A site that mixes exposed hydrophobic side chains with charges of both signs poses a double problem: a binder must bury the former without stranding the latter. Here the site belonged to the molybdenum cofactor biosynthesis protein MoaD from Bacteroidota, and the binder was a 124-residue nanobody. All structures and binding effects were computed, not measured.

Target sequence: MKIEVFAILKDYFKKEFEIADQLDTIADLKQHLIAINPSSVEVLSRCRFAVEDDFVVDSYKITRNDNIMIIPPSSGG

Starting nanobody: EVQLVESGGGLVQPGGSLRLSCAASGFTFSDYRMGWFRQAPGQEREFVALIDPDGGTADYSDSAKGRFTISRDNAKNTVYLQMNSLKPEDTGVYFCAALFFSGGDDPAGDKMYWGQGTQVTVSS

Co-folded model of the target and the binder:
């Protein structure tokens, strides 16, 4: 799967990167990212995850071809 | 009912400039984060720029940094992309996007809307 992070998340991860690991859900992806950078736990808990044209919930089943955007809340909103 | 209408695309020489506009209606524009994405033929849609609701913070792709500027006019419900120093690899359809975070732990109130796109062609 491919990951793209936005805004303040670029302080924790590269803008774009791939995860080759077989992860089942968005919840599993969050845990995987926290293991990579434990400092991200607070910011990731407030982020939204999007696949294609829609936001997805934590139980969303990831496919290996998914491009996943991780978008933190804005400072004003 | 929600509409995002892009304009300002066209044909331009390498090194040239274009300014894209996206007029929004059907939602409270000042509550939404606005962005631009692009898609070249045979490629996945890629991020270009994103701007916070108050216009204070913008985020850019590596390819856009230093050449493109996103801005918004909340009085006119419009987001802009100023594109300078255009290159052939900037060719594609440019889509306007609107993103809303509901602010809770539950994403059920989050919104994402897309425009129809405007063609940008950079050719010598």
């Amino acid at each position: 799967m491919k990951i793209e992070v936005f805004a303040i998340l670029k302080d924790y991860f590269k803008k774009e990167f791939e995860i080759a690991d077989q992860l089942d859900t968005i919840a599993d992806l969050k845990q995987h990212l926290i293991a990579i950078n434990p400092s991200s736990v607070e910011v990731l808990s407030r982020c939204r995850f999007a696949v294609e044209d829609d936001f997805v919930v934590d139980s969303y089943k990831i496919t290996r071809n998914d491009n996943i955007m991780i978008i933190p809340p804005s400072s004003g909103g | 009912e929600v509409q995002l209408v892009e304009s300002g695309g066209g044909l331009v020489q390498p090194g040239g400039s274009l300014r894209l506009s996206c007029a929004a209606s059907g939602f409270t524009f000042s509550d939404y984060r606005m962005g631009w994405f692009r898609q070249a033929p045979g490629q996945e849609r890629e991020f270009v720029a994103l701007i916070d609701p108050d216009g204070g913070t913008a985020d850019y792709s590596d390819s856009a940094k230093g050449r493109f500027t996103i801005s918004r006019d909340n009085a006119k419900n419009t987001v802009y992309l100023q594109m300078n120093s255009l290159k052939p690899e900037d060719t594609g359809v440019y889509f306007c996007a609107a993103l809303f975070f509901s602010g809770g732990d539950d994403p059920a109130g989050d919104k994402m809307y897309w425009g129809q796109g405007t063609q940008v062609t950079v050719s010598s």

Numbering ran sequentially along each chain, without an antibody scheme, and residues are the binder's unless marked as the target's. Each round modified the baseline, the best design so far, and only improvements were carried forward.

## Round 1

With D52S, P53A and F101Y, the nanobody was predicted to bind more weakly than the starting baseline. F101 in CDR3 had rested against target R48, F55, I71, P72 and P73, whereas the two CDR2 residues had only grazed the target. A hydroxyl may have suited this largely nonpolar patch poorly, but the variant could not be placed reliably.

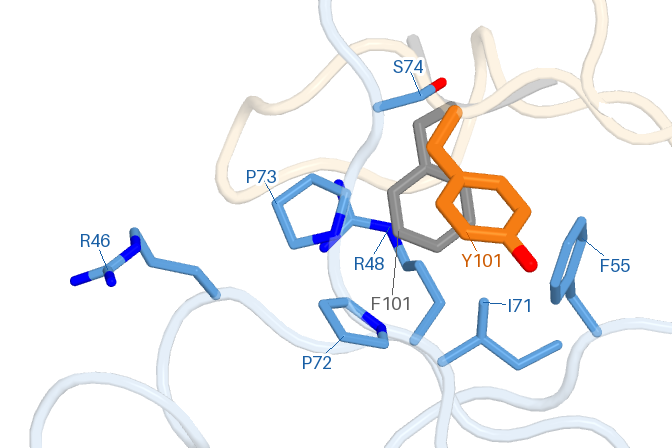
F101Y near target R48, F55 and I71, with the old side chain gray, the new one orange and target residues blue. The close-ups each come from a single predicted structure, whose polar contacts are dashed; a bond that most other predictions lack is treated as absent in the text.

## Round 2

The D52E and D106G variant bound about as strongly as the baseline in the model and was not kept. The longer E52 reached target S74, and the G106 backbone hydrogen-bonded to target R48. L99 lost its contact with target F55, possibly offsetting these gains.

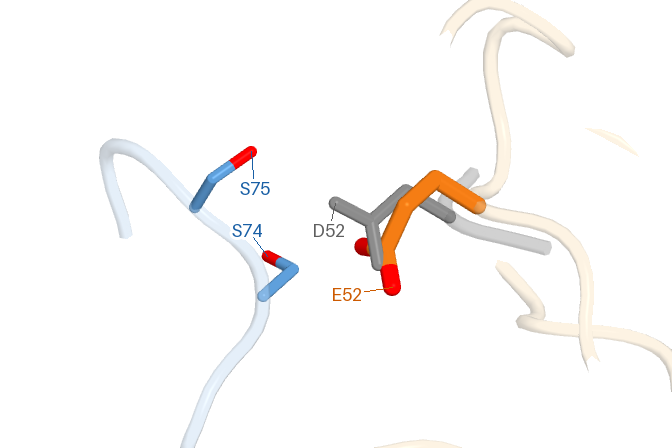
D52E beside target S74 and S75.

## Round 3

D105T with K111Y appeared to compromise predicted binding. The original residues had only brushed target R48 and F55, respectively, and no dependable complex emerged, so the contacts did not explain the loss.

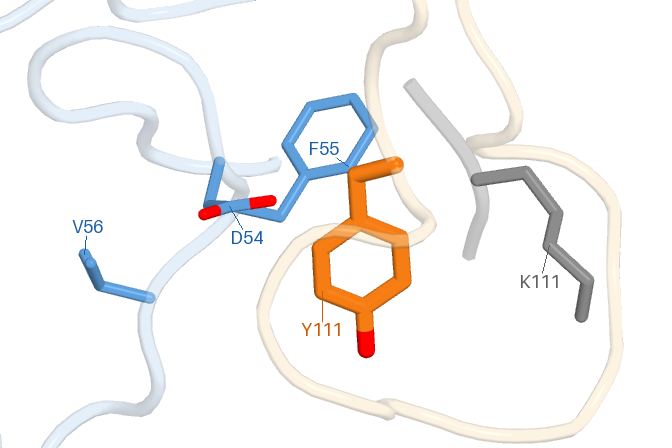
K111Y, overlaid on the earlier pose, near target D54 and F55.

## Round 4

Against the baseline, the F29I and M112I variant was expected to be the weaker binder. F29 had made no lasting contact, while M112 had lain along target D53, D54 and F55. Branched isoleucine perhaps followed that surface less well than flexible methionine, although its placement was uncertain.

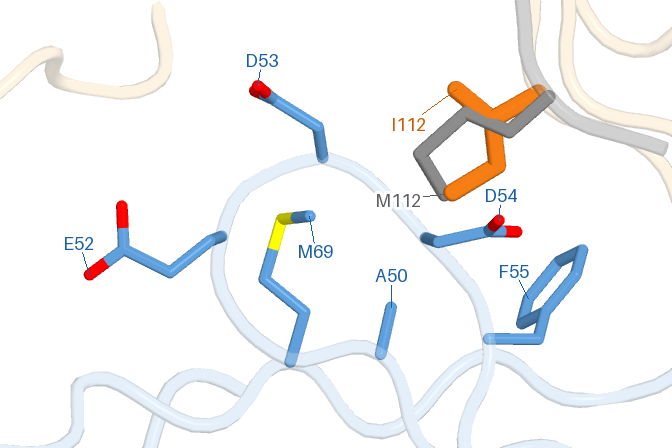
M112I beside target D53, D54 and F55.

## Round 5

When D52N and K111F were assessed, computed binding fell below the baseline. Both replacements removed a charge from the edge of the interface, but faint original contacts and an unresolved pose left the cause open.

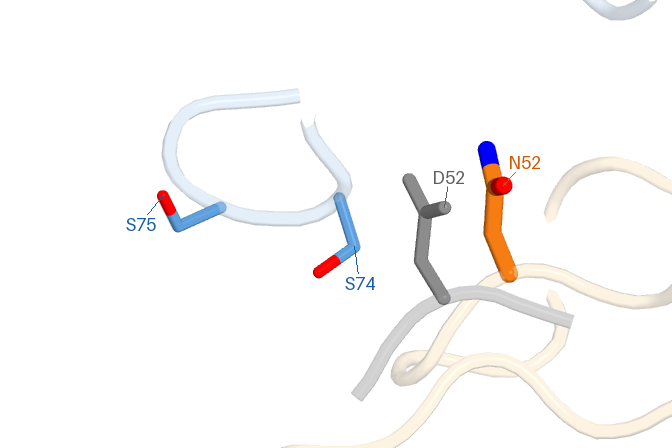
D52N beside target S74 and S75.

## Round 6

In the calculation, D52H with F101M appeared to impair binding. No reliable pose was found. Methionine kept position 101 hydrophobic but lacked the flat ring that had met target R48 and F55, suggesting that shape mattered, unless H52 was responsible.

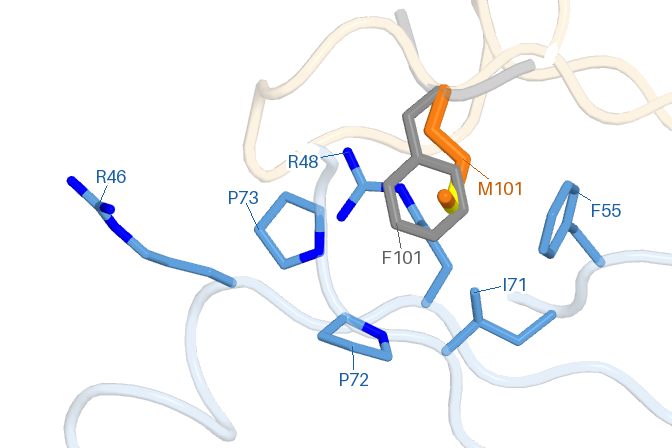
F101M among target R48, F55, I71 and P73.

## Round 7

The F101I and M112N variant was predicted to be a poorer binder than the baseline. Both original side chains had contacted target F55, so smaller replacements, one of them polar, plausibly left that ring less covered. The new geometry was too uncertain to confirm this.

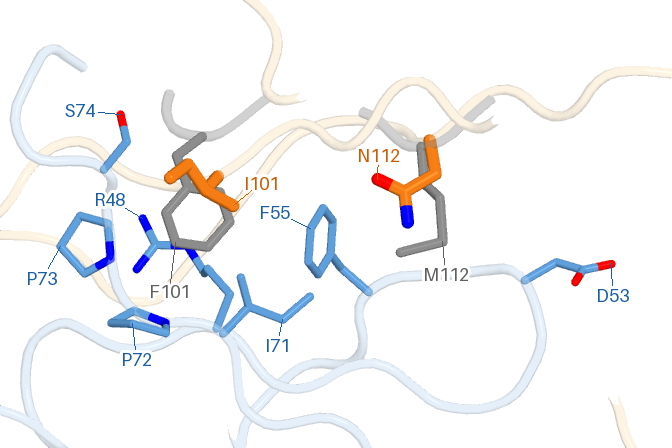
M112N and F101I, overlaid on the earlier pose, near target D53, F55 and I71.

## Round 8

With A108E and K111Y, modelled binding was weaker than the baseline's. A108 had lacked a stable partner, K111 had only skimmed target F55, and the variant had no convincing pose. All three variants with an aromatic residue at 111 had now lost, though each carried another replacement.

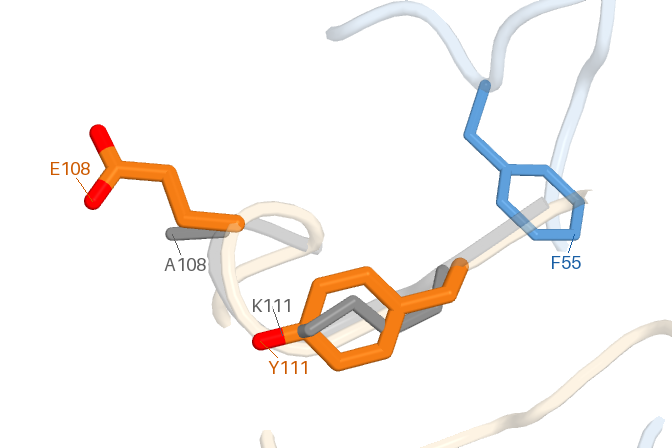
K111Y and A108E with target F55.

## Round 9

D52T with F101P appeared to reduce predicted affinity. Proline probably could not span the patch from target F55 to P73 as phenylalanine had, and it would also constrain the backbone. The complex remained ill-defined, and the part played by T52 was unknown.

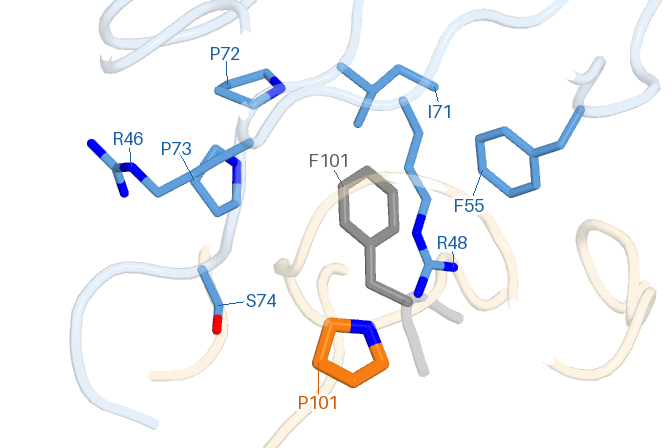
F101P near target R48, F55, I71 and P73.

## Round 10

The D52E, A58F and S102R variant was predicted to be the stronger binder and became the baseline. Where A58 had made no steady contact, F58 settled against target F6, A7, I71 and P72. E52 reached target S74, while R102 found no regular partner. Elsewhere, R45 gained a hydrogen bond to the backbone of target E52 and D59 met target A7, but F47 lost target E4 and K15, and D59 lost its salt bridge to target K15.

Burial of nonpolar surface by F58 was the likeliest explanation, since D52E had brought no net gain in round 2, but no variant isolated it.

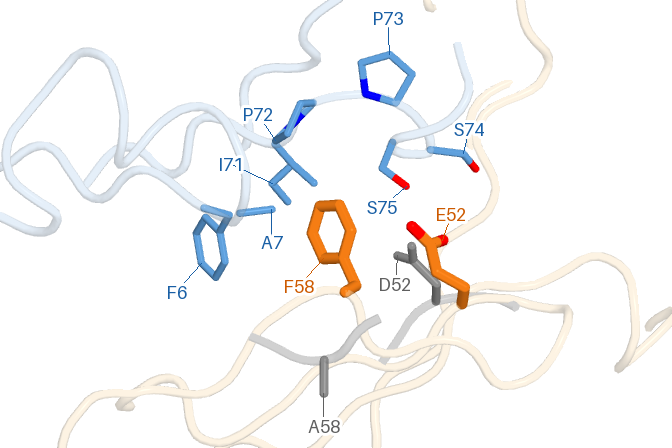
A58F and D52E with target F6, A7, I71, P72 and S74.

## Round 11

On assessment, the F101W and D105G variant had lower computed affinity than the new baseline. W101 kept the neighbours of F101 and added target P72, G105 stayed marginal, and R45 lost its hydrogen bond to target E52. A larger ring touching more residues thus did not ensure improvement, although glycine may also have loosened the loop.

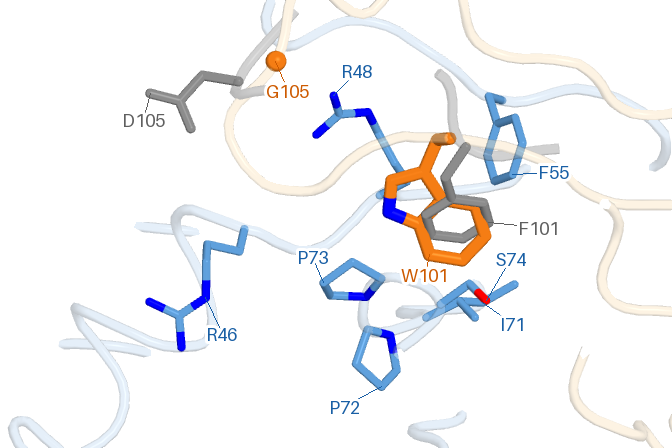
F101W and D105G near target R48, F55 and P72.

## Round 12

Together, L50Y, F101Y and K111F appeared to compromise predicted binding severely. L50 had leaned on target F6, and F101 on the patch around target F55. The tyrosines may have crowded both nonpolar contacts, but no trustworthy pose was available to show it.

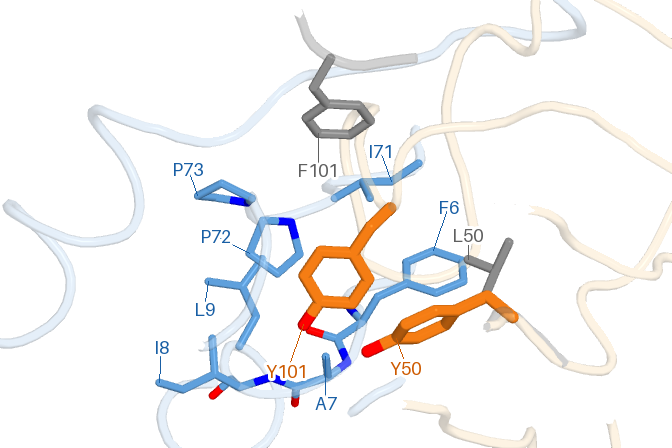
F101Y and L50Y, overlaid on the earlier pose, near target F6, I71 and P72.

## Round 13

Relative to the baseline, the R33M and K111E variant was expected to bind more tightly, and both replacements were kept. M33 gave up the hydrogen bond from R33 to the backbone of target P72, and E111 remained at the fringe of target F55. D59 regained its salt bridge to target K15, while F58 lost target F6. These exchanges did not clearly explain the gain.

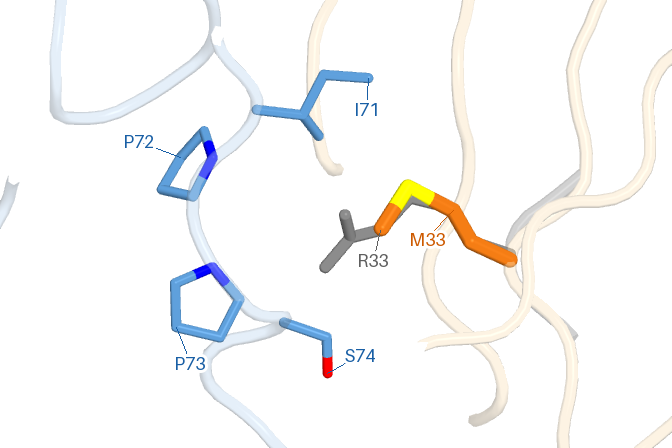
R33M near target P72, P73 and S74.

## Round 14

The G103P and G109D variant bound more strongly in the model and became the baseline. Unlike the glycine, P103 lay against target R46 and P73, whereas position 109 still made no stable contact. E52 gained contact with target S75, and P53 with target S74. The backbone hydrogen bond to target R48 passed from G104 to D105, and P107 left target V57. Proline may have both added contact surface and stiffened CDR3, though D109 could have contributed.

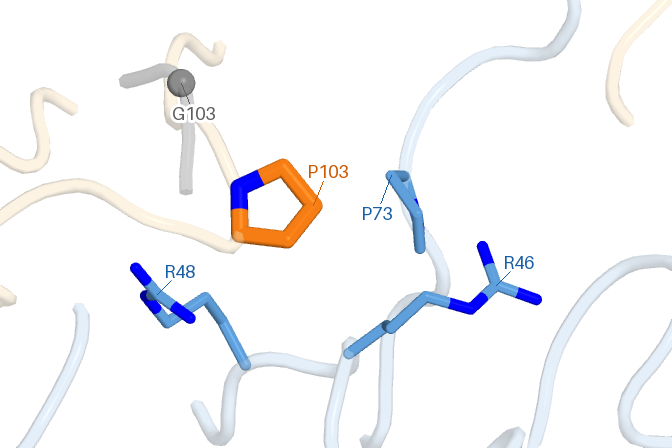
G103P near target R46, R48 and P73, with the old binder overlaid on the new pose.

## Round 15

P53G with D59G appeared to weaken computed binding greatly. D59 had formed salt bridges with target K10 and K15 and a hydrogen bond to the backbone of target A7, while P53 had met target S74. The variant could not be positioned with confidence, plausibly because the glycines removed these side-chain contacts and made CDR2 more flexible.

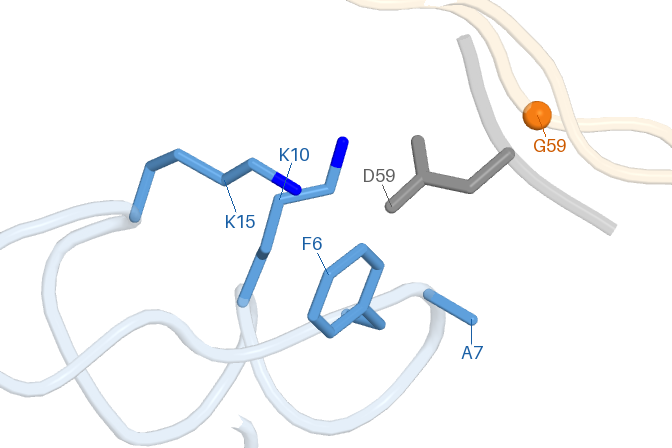
D59G, overlaid on the earlier pose, near target A7, K10 and K15.

## Round 16

The E52D, F58L and E111K variant was predicted to be far weaker than the baseline. The shorter D52 kept target S74 but lost the hydrogen bonds to target S75, and L58 no longer held target A7, I71 or P72. R45 also lost its bond to target E52, and P103 its contact with target R46. New bonds to target D54, a salt bridge from K111 and a backbone hydrogen bond from M112, apparently could not compensate.

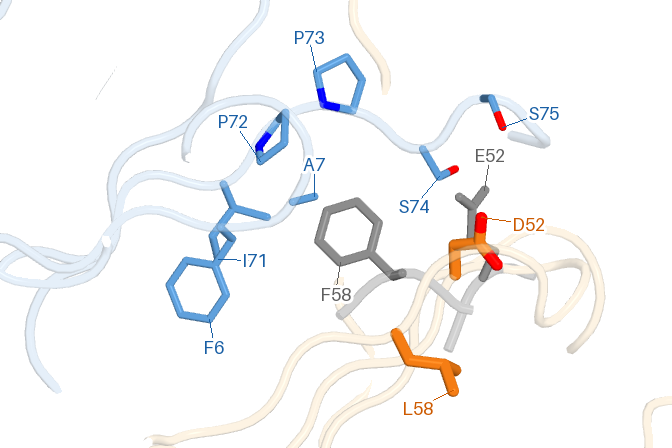
E52D and F58L with target A7, I71, P72, S74 and S75.

## The resulting design

The best design came from round 14 and was predicted to bind far better than the start. It carried R33M, D52E, A58F, S102R, G103P, G109D and K111E.

Final sequence: EVQLVESGGGLVQPGGSLRLSCAASGFTFSDYMMGWFRQAPGQEREFVALIEPDGGTFDYSDSAKGRFTISRDNAKNTVYLQMNSLKPEDTGVYFCAALFFRPGDDPADDEMYWGQGTQVTVSS

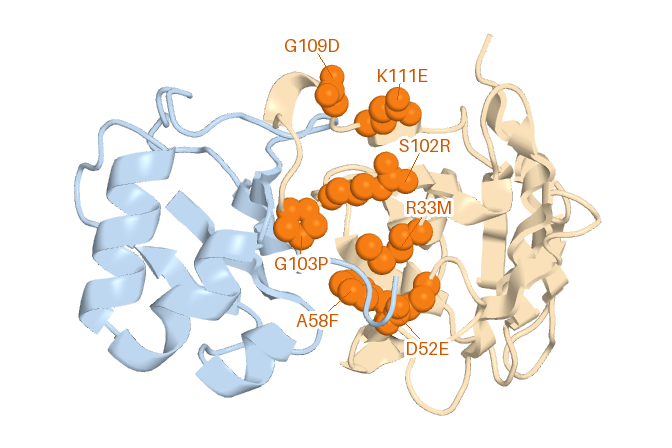
The final complex, with the target pale blue, the binder pale orange and side chains differing from the start as orange spheres.

The predictions favored a nonpolar centre: phenylalanines at 58 and 101 sharing target I71 and P72, L99 and M112 against target F55, F47 and L50 against target F6, and proline at 103 beside target P73. Around it they favored matched polar groups, with D59 facing target K10 and K15, D110 facing target R48, R45 facing target D53, and a glutamate at 52 long enough to reach target S75.

They disfavored variants that replaced F101 or M112, shrank F58, stripped the side chains from 53 and 59, or put an aromatic residue at 50 or 111. Because replacements always came in groups, each of these preferences remained an inference.